Mutations in a minibinder against a viral FkbM methyltransferase domain

The binder covered a surface made of an exposed strand edge, nearby nonpolar side chains and several loops on the target, a methyltransferase FkbM domain-containing protein from a viral metagenome. All structures and outcomes here were computed rather than measured, and real binding may differ.

Target sequence: MLIPMIFSTFPECIPEKGILHVGAHMCEERALYNSINVGDNDILWIEAICETVTYVKTVNDNINIIQSVITDKDDENINFMITNNTESSSIFNFGTHAIEHPQIFEIERRQLKSITLNTLFERNNISYDRYDFIKIDIQGAELKALKGAVCILPYIKAIYTQVNVNMLYEGTGLMTELDEYLATFNFKRVMTIMTQHGNGESLYIKNYDKNGPIAGNFIDINEESLPVVNYSPTNGPPPEVTS

Starting binder, 69 residues: KNEGVKKFLFDEIKAAKENSTTEKSKKSVKEFEKAVNDYLASDEDNVIFVVGYDKDGDFPAHIIDLDKL

Modelled complex:
Amino acid sequence: MLIPMIFSTFPECIPEKGILHVGAHMCEERALYNSINVGDNDILWIEAICETVTYVKTVNDNINIIQSVITDKDDENINFMITNNTESSSIFNFGTHAIEHPQIFEIERRQLKSITLNTLFERNNISYDRYDFIKIDIQGAELKALKGAVCILPYIKAIYTQVNVNMLYEGTGLMTELDEYLATFNFKRVMTIMTQHGNGESLYIKNYDKNGPIAGNFIDINEESLPVVNYSPTNGPPPEVTS
Amino acid sequence: KNEGVKKFLFDEIKAAKENSTTEKSKKSVKEFEKAVNDYLASDEDNVIFVVGYDKDGDFPAHIIDLDKL
Repeated sequence: MLIPMIFSTFPECIPEKGILHVGAHMCEERALYNSINVGDNDILWIEAICETVTYVKTVNDNINIIQSVITDKDDENINFMITNNTESSSIFNFGTHAIEHPQIFEIERRQLKSITLNTLFERNNISYDRYDFIKIDIQGAELKALKGAVCILPYIKAIYTQVNVNMLYEGTGLMTELDEYLATFNFKRVMTIMTQHGNGESLYIKNYDKNGPIAGNFIDINEESLPVVNYSPTNGPPPEVTS
Repeated sequence: KNEGVKKFLFDEIKAAKENSTTEKSKKSVKEFEKAVNDYLASDEDNVIFVVGYDKDGDFPAHIIDLDKL
């Protein structure tokens, strides 16, 4: 998890109104959000798996979590895939994920109805300007979720989202497509953490005007922010290949 | 190596070269390009890439070897 590095590097992105977190899983980031003065009442968590939502409510007081399958369309029938580790669960089938992570596999299919973020806010009487930061981790459906948030995006100052340069899931909106869509709301991708598997996380900032275009400048990362080992040809043997 | 990741890395290098205006940033881009090419020539397969856009234009990109953490 690299959220602390983001806020230390771009302190202007620290939420002032609150966080919309799409793809909550077990709400693991709750303590981190509280540590940057985002209280529980200022976080909206969204999770598709009802058992996970029930568990989270059982073990946490005052957690604002809603069960929903977030896409770009309301009331669409979704054949939702649940995996053995639940975190890799998605509205999509596996693409290259099956090759990259063979230990993770489907255990269940569940028929669920989709909802857009716009409609979810309306049905729950949540003002479109309630939150100013979005975190998204929904295993390939991030572009769809953002396309369903047209009414909310004008009030968001930063987005931290999972991104993909391959289709780990079939139907995944790729990072280049996210870049194009979010640019129409004046977001620029300013930082990306990419794995060798072609999935990663990116920070988008609205109205980021320093030195022009999306990506291409670099931030000095120090030991206090993140353990970093600069690559050097003399830093020992190559790792074993274990795909 | 993953072809999507290779394309990502070279696209980021290209954009960084086009946007570098200081000697410090140009040096950082050259260092990152060399590190990417060394990675591509190696058998290393447990790494992450951190590529950023700093507000002052001087963010050095890194390759992090997860086996050395």

The binder's first strand paired with the target backbone at Val190, Thr192 and Met194. From its first helix, Phe8 lay against target Val165, Met175, Thr192 and Met194, and Glu12 formed a salt bridge with target Arg189. Each variant was made from, and compared with, the best design up to that point, called the working design. Residues below belong to the binder unless assigned to the target.

Variant 1. Val5 to Ile and Phe8 to Leu, both in the first helix, gave a large predicted loss. Ile5 added target Gly198 to its contact with Gln196, but Leu8 no longer reached target Thr192. The binder shifted, and Asn2 lost its hydrogen bond to target His197. Leucine may have filled the nonpolar patch less well than an aromatic ring, although neither mutation was tested alone.

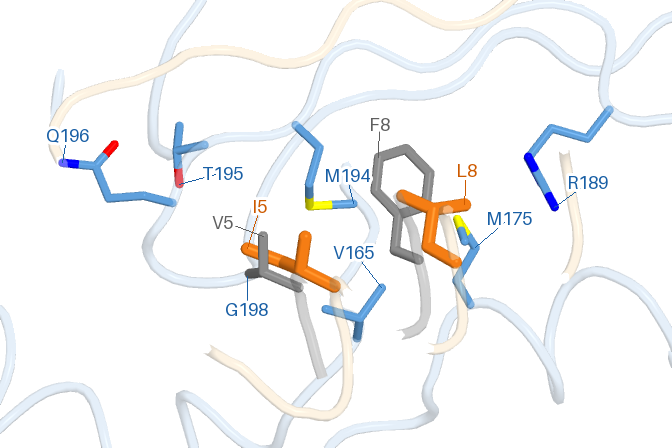
Phe8 to Leu and Val5 to Ile near target Met175, Met194 and Gln196, with old side chains gray, new ones orange and target residues blue. Only one of the repeated predictions is pictured each time, with dashes for its possible hydrogen bonds; only those that persist from model to model count as bonds in the text.

Variant 2. Ala16 to Asp in the first helix, with Val29 to Leu in the second, ranked lower. Neither position touched the target consistently before or after, so the contacts did not explain the result. The pose moved, perhaps because the binder's own packing had changed.

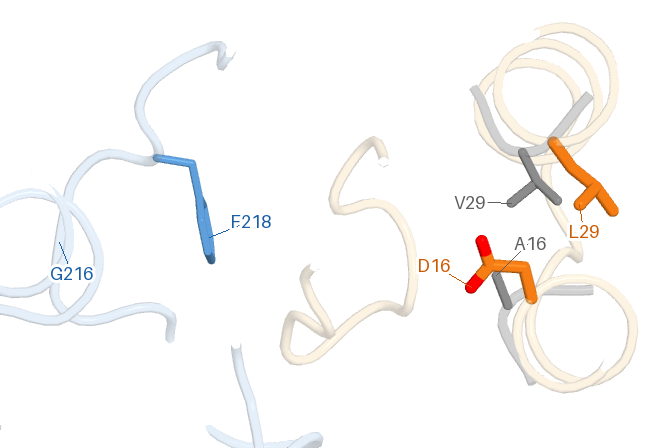
Ala16 to Asp and Val29 to Leu, with target Gly216 and Phe218.

Variant 3. The combination of Gly4 to Pro, Gly57 to Lys and Phe59 to Ala was disfavored by the calculation. Pro4, in the first helix, pressed more closely against target Val165 and Asn166, and the loop residue Lys57 gained a salt bridge with target Asp220. Position 59 stayed clear of the target. The pose shifted and the Asn2 hydrogen bond disappeared. Replacing flexible glycines or removing a large ring may have cost more than the new contacts supplied.

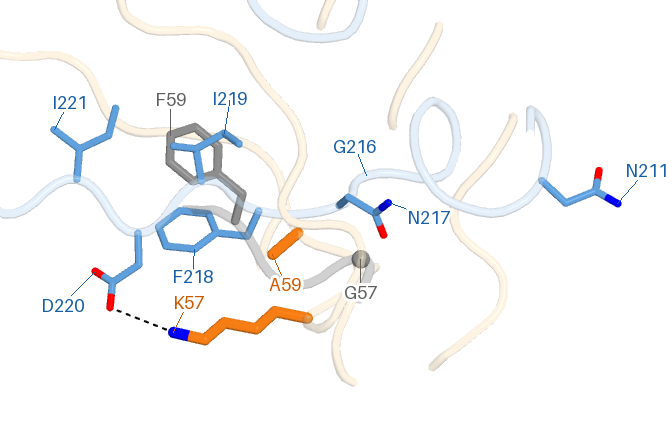
Phe59 to Ala and Gly57 to Lys, with target Phe218, Asp220 and Ile221.

Variant 4. Asn2 to Asp and Glu44 to Leu, both in loops, produced a predicted gain, and this became the working design. Residue 2 exchanged its hydrogen bond to the backbone of target His197 for one to target Asn166, whose amide could suit a carboxylate partner. Leu44 gave up the contact that glutamate had made with target Tyr231. As the binder moved, Tyr53 also lost its backbone bond to target Val190, so the contacts offered no simple explanation.

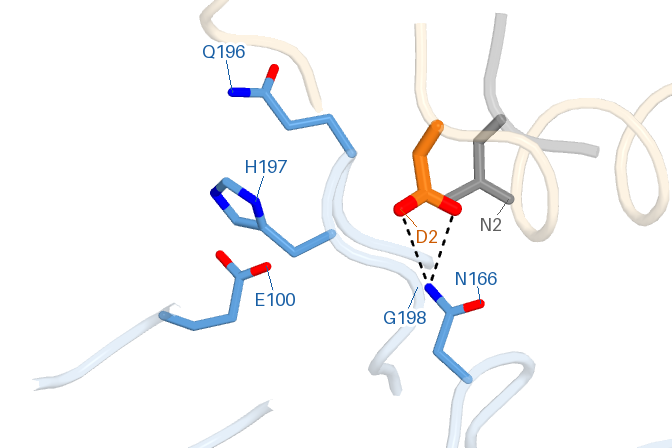
Asn2 to Asp, with target Asn166, Gln196 and His197.

Variant 5. Together, Lys6 to Glu, Tyr53 to Val and His62 to Thr were predicted to boost binding greatly, and all were carried into the new working design. Just beyond the first strand, Tyr53 had only grazed target Val190, whereas Val53 restored the backbone pairing and nestled against target Val190 and Tyr208. In the adjusted pose, Asp54 bonded through its backbone to target Tyr208, Lys55 met target Phe10, and Ile48 met target Thr195. Thr62, in the second strand, largely withdrew from target Ile221, and helix position 6 remained out of contact. A compact, β-branched valine plausibly helped seat the loop, but its contribution was not isolated.

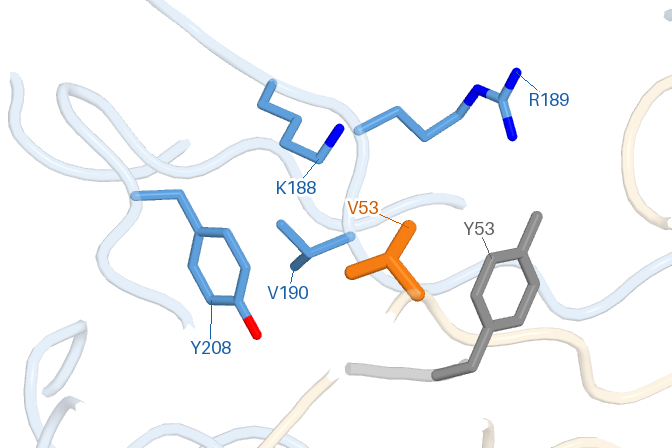
Tyr53 to Val, with target Arg189, Val190 and Tyr208.

Variant 6. With Ser28 to Ala, Val53 to Tyr and Thr62 to His, the design ranked far lower. Tyr53 stayed paired with target Val190 but left Tyr208 for target Ile214, Gly216 and Asn217. His62 gained contacts with target Ile221, Glu223 and Leu226, while Ala28 in the second helix made none. Meanwhile, Ile48, Val50 and Lys55 lost target Thr195, Phe218 and Phe10, respectively. The larger side chains apparently made their new contacts at the expense of the existing fit.

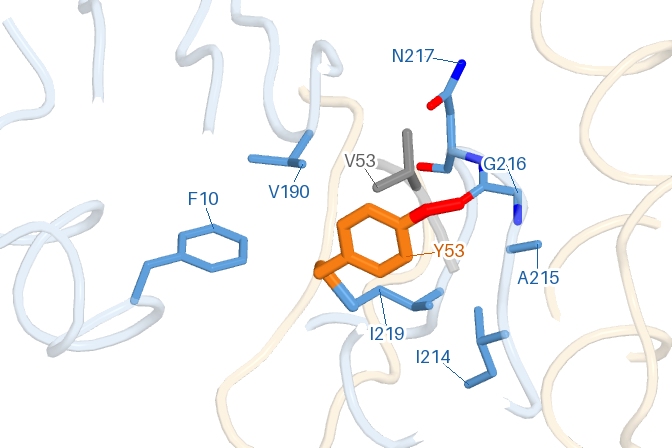
Val53 to Tyr, with the old binder laid onto the new pose beside target Val190, Ile214 and Gly216.

Variant 7. Asp45 to Glu and Gly52 to Asn, at opposite ends of the first strand, were strongly disfavored. Glu45 kept its backbone bond to target Gln196, and Asn52 rested on target Met191, which glycine had only brushed. The binder shifted, breaking the hydrogen bonds from Val47 to target Gln196 and from Asp54 to target Tyr208, and parting Val50 from target Phe218. A side chain at position 52 may have crowded the paired strands.

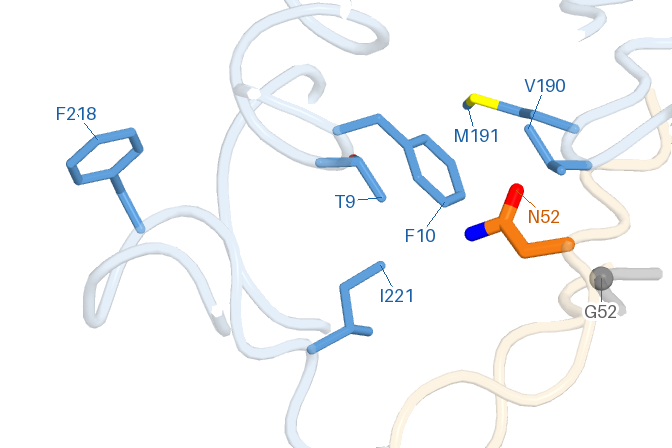
Gly52 to Asn, with target Val190, Met191 and Phe218.

Variant 8. Glu12 to Lys and Val51 to Ile led to a large predicted loss. The charge reversal removed the helix's salt bridge with target Arg189, whereas Ile51 preserved the strand's pairing with target Thr192. Lys55 moved from target Phe10 toward Lys210 and Ile214, and Ile48 and Asp54 also lost contacts. Placing a positive charge near arginine was the likelier cause, though the bulkier isoleucine could have contributed.

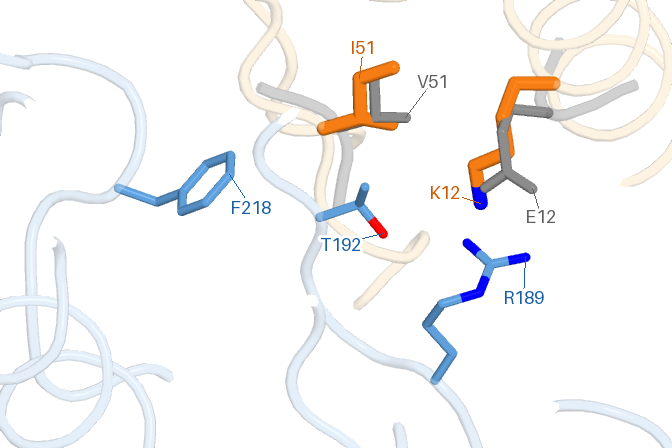
Val51 to Ile and Glu12 to Lys, with target Arg189, Thr192 and Phe218.

Variant 9. Phe49 to Pro and Lys55 to Ser were predicted to diminish binding sharply. Lys55 had lain along target Phe10 and Tyr208, formed a salt bridge with target Glu12 and bonded to the backbone of target Pro213. The short serine merely skimmed target Lys210. Pro49 retained a backbone bond to target Met194, but proline lacks an amide hydrogen and generally suits strands poorly. Asn46 and Val47 let go of target Gln196, and new helix contacts with target Ile214, Gly216 and Phe218 evidently did not compensate.

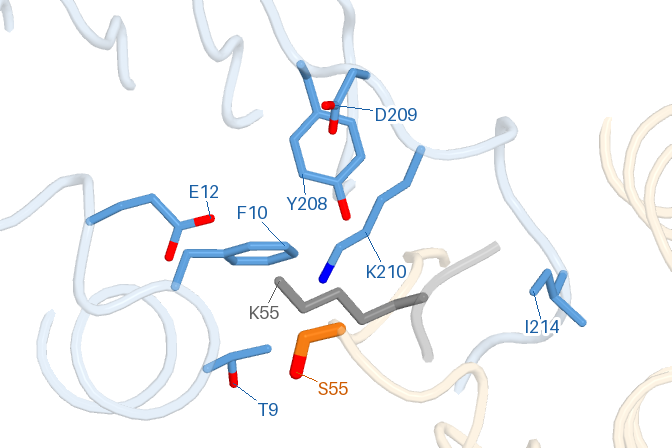
Lys55 to Ser, with target Phe10, Glu12, Tyr208 and Lys210.

Variant 10. Combining Phe8 to Ile, Asn46 to Gln and Gly52 to Phe ranked far below the working design. The variant could not be placed reliably on the target, so its contacts were unknown. It had lost the ring that covered target Met175, Thr192 and Met194, altered a loop residue bonded to target Gln196, and added bulk near target Met191. Any of these could have been responsible.

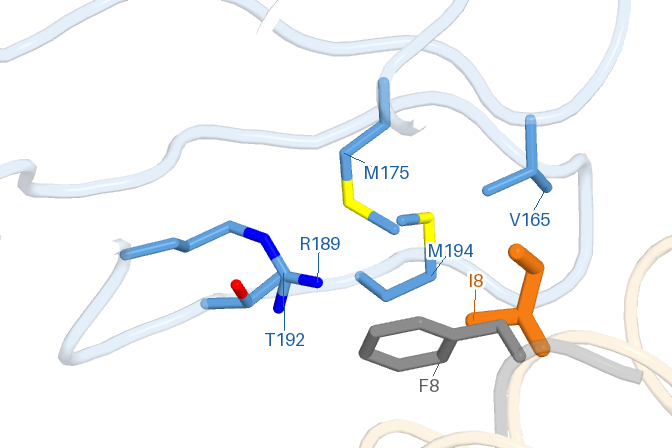
Phe8 to Ile, with the variant laid onto the earlier design's pose beside target Met175, Thr192 and Met194.

Variant 11. Val53 to Tyr, Thr62 to Asp and Ile63 to Val were heavily disfavored as a set. Tyr53 kept the backbone bond to target Val190 but lacked valine's side-chain contacts with that residue and target Tyr208. Asp62 only grazed target Ile219, and position 63 stayed out of contact. Ile48, Asp54 and Lys55 lost the contacts gained in variant 5. Together with variant 6, this pointed to a preference for valine at 53, although Thr62 was replaced both times.

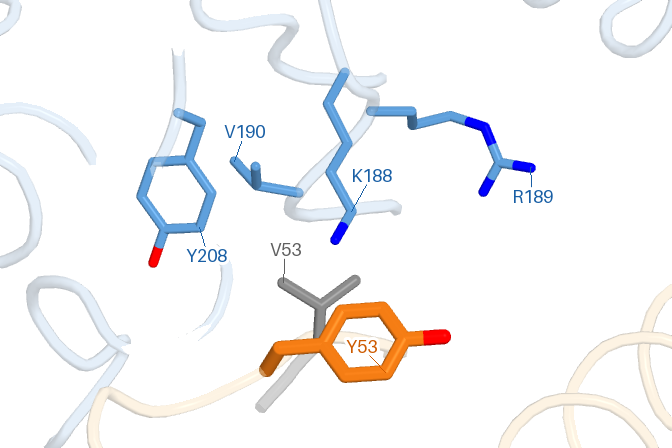
Val53 to Tyr, with target Arg189, Val190 and Tyr208.

Variant 12. A predicted loss followed Asp45 to Gln and Gly52 to Met. Gln45 maintained the backbone bond to target Gln196, and Met52 reached target Met5, Thr9 and Met191. However, Asn46 lost its bond to target Gln196, and Val50 again separated from target Phe218. Even a flexible side chain at 52 seemed to disturb neighboring contacts, though a role for position 45 could not be excluded.

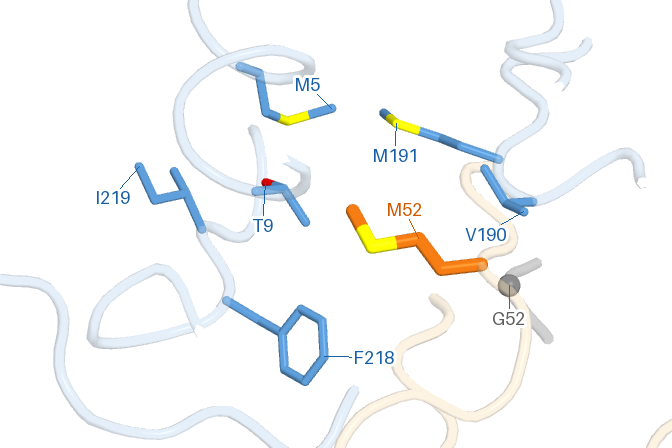
Gly52 to Met, with target Met5, Thr9 and Met191.

Variant 13. The loop mutations Pro60 to Ala and Leu69 to Ile left the ranking about the same and were not retained. Ala60 had only slight contact with target Phe218, on which proline had rested, and residue 69 left target Leu226. As the pose moved, Val53 gained target Phe10, while Val50 and Asp54 lost contacts. The original contacts at 60 and 69 therefore appeared dispensable.

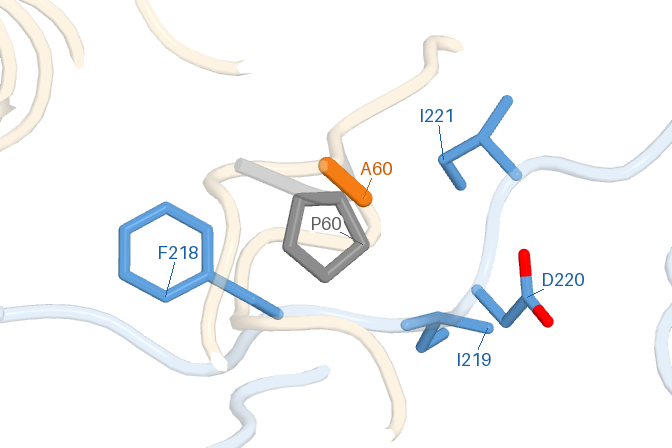
Pro60 to Ala, with the old binder laid onto the new pose beside target Phe218 and Ile221.

Variant 14. Gly4 to Thr with Asp56 to Pro ranked lower. Thr4 settled against target Val165 and Asn166 and hydrogen-bonded to the latter. Pro56 touched target Ile214 but lacked the aspartate's backbone pairing with target Lys210, and Asp54 lost its bond to target Tyr208. The rigid proline may have distorted this loop.

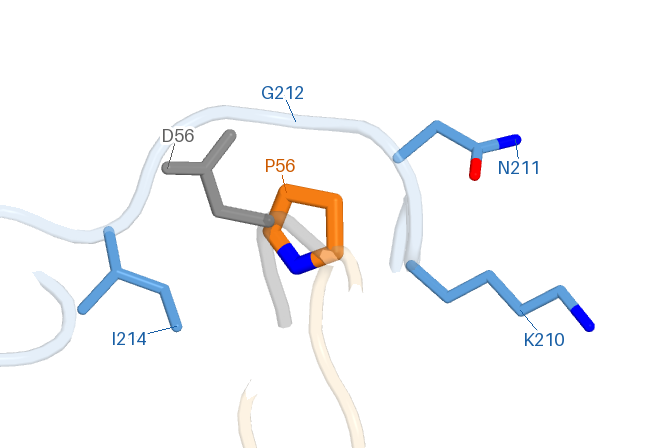
Asp56 to Pro, with target Lys210, Gly212 and Ile214.

Variant 15. Lys55 to Arg and Ile64 to Val made no appreciable difference to the prediction and were not adopted. Arg55 preserved lysine's interactions, including the salt bridge with target Glu12, and added target Gly212 and Ile214. Val64, in the second strand, kept target Ile221 but fell short of target Leu226. Either long, basic side chain seemed to suit position 55, unless opposing effects canceled.

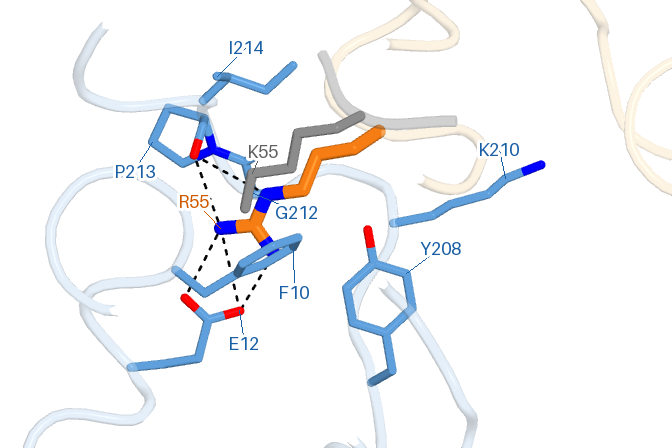
Lys55 to Arg, with target Phe10, Glu12, Tyr208 and Pro213.

The best design was variant 5, carrying Asn2 to Asp, Lys6 to Glu, Glu44 to Leu, Tyr53 to Val and His62 to Thr. It ranked far above the start, and its interface was predicted with confidence.

Final binder: KDEGVEKFLFDEIKAAKENSTTEKSKKSVKEFEKAVNDYLASDLDNVIFVVGVDKDGDFPATIIDLDKL

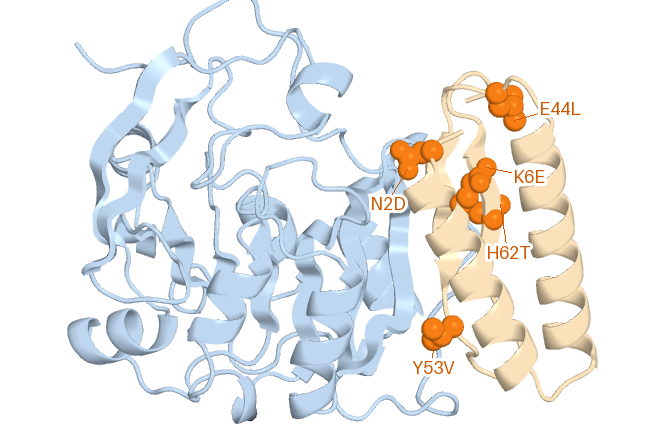
The final complex, with the target pale blue, the binder pale orange and side chains that differ from the start as orange spheres.

Overall, the predictions favored a binder whose backbone at Phe49, Val51 and Val53 paired with target Met194, Thr192 and Val190, flanked by backbone bonds to target Gln196, Tyr208 and Lys210. Nonpolar Ile48 and Val50 supported this pairing, with glycine at 52 and compact valine at 53. The helix appeared to need an aromatic ring at 8 over target Met175 and Met194, and an acid at 12 facing target Arg189. Position 55 suited lysine or arginine, long enough to lie along target Phe10 and Tyr208 and reach target Glu12. Because mutations came in groups, these preferences remained inferences. The calculations argued against bulk at 52 or 53, proline at 49 or 56, a smaller residue at 8 or 55, a positive charge at 12, and new contacts that displaced the strand and its adjoining loop.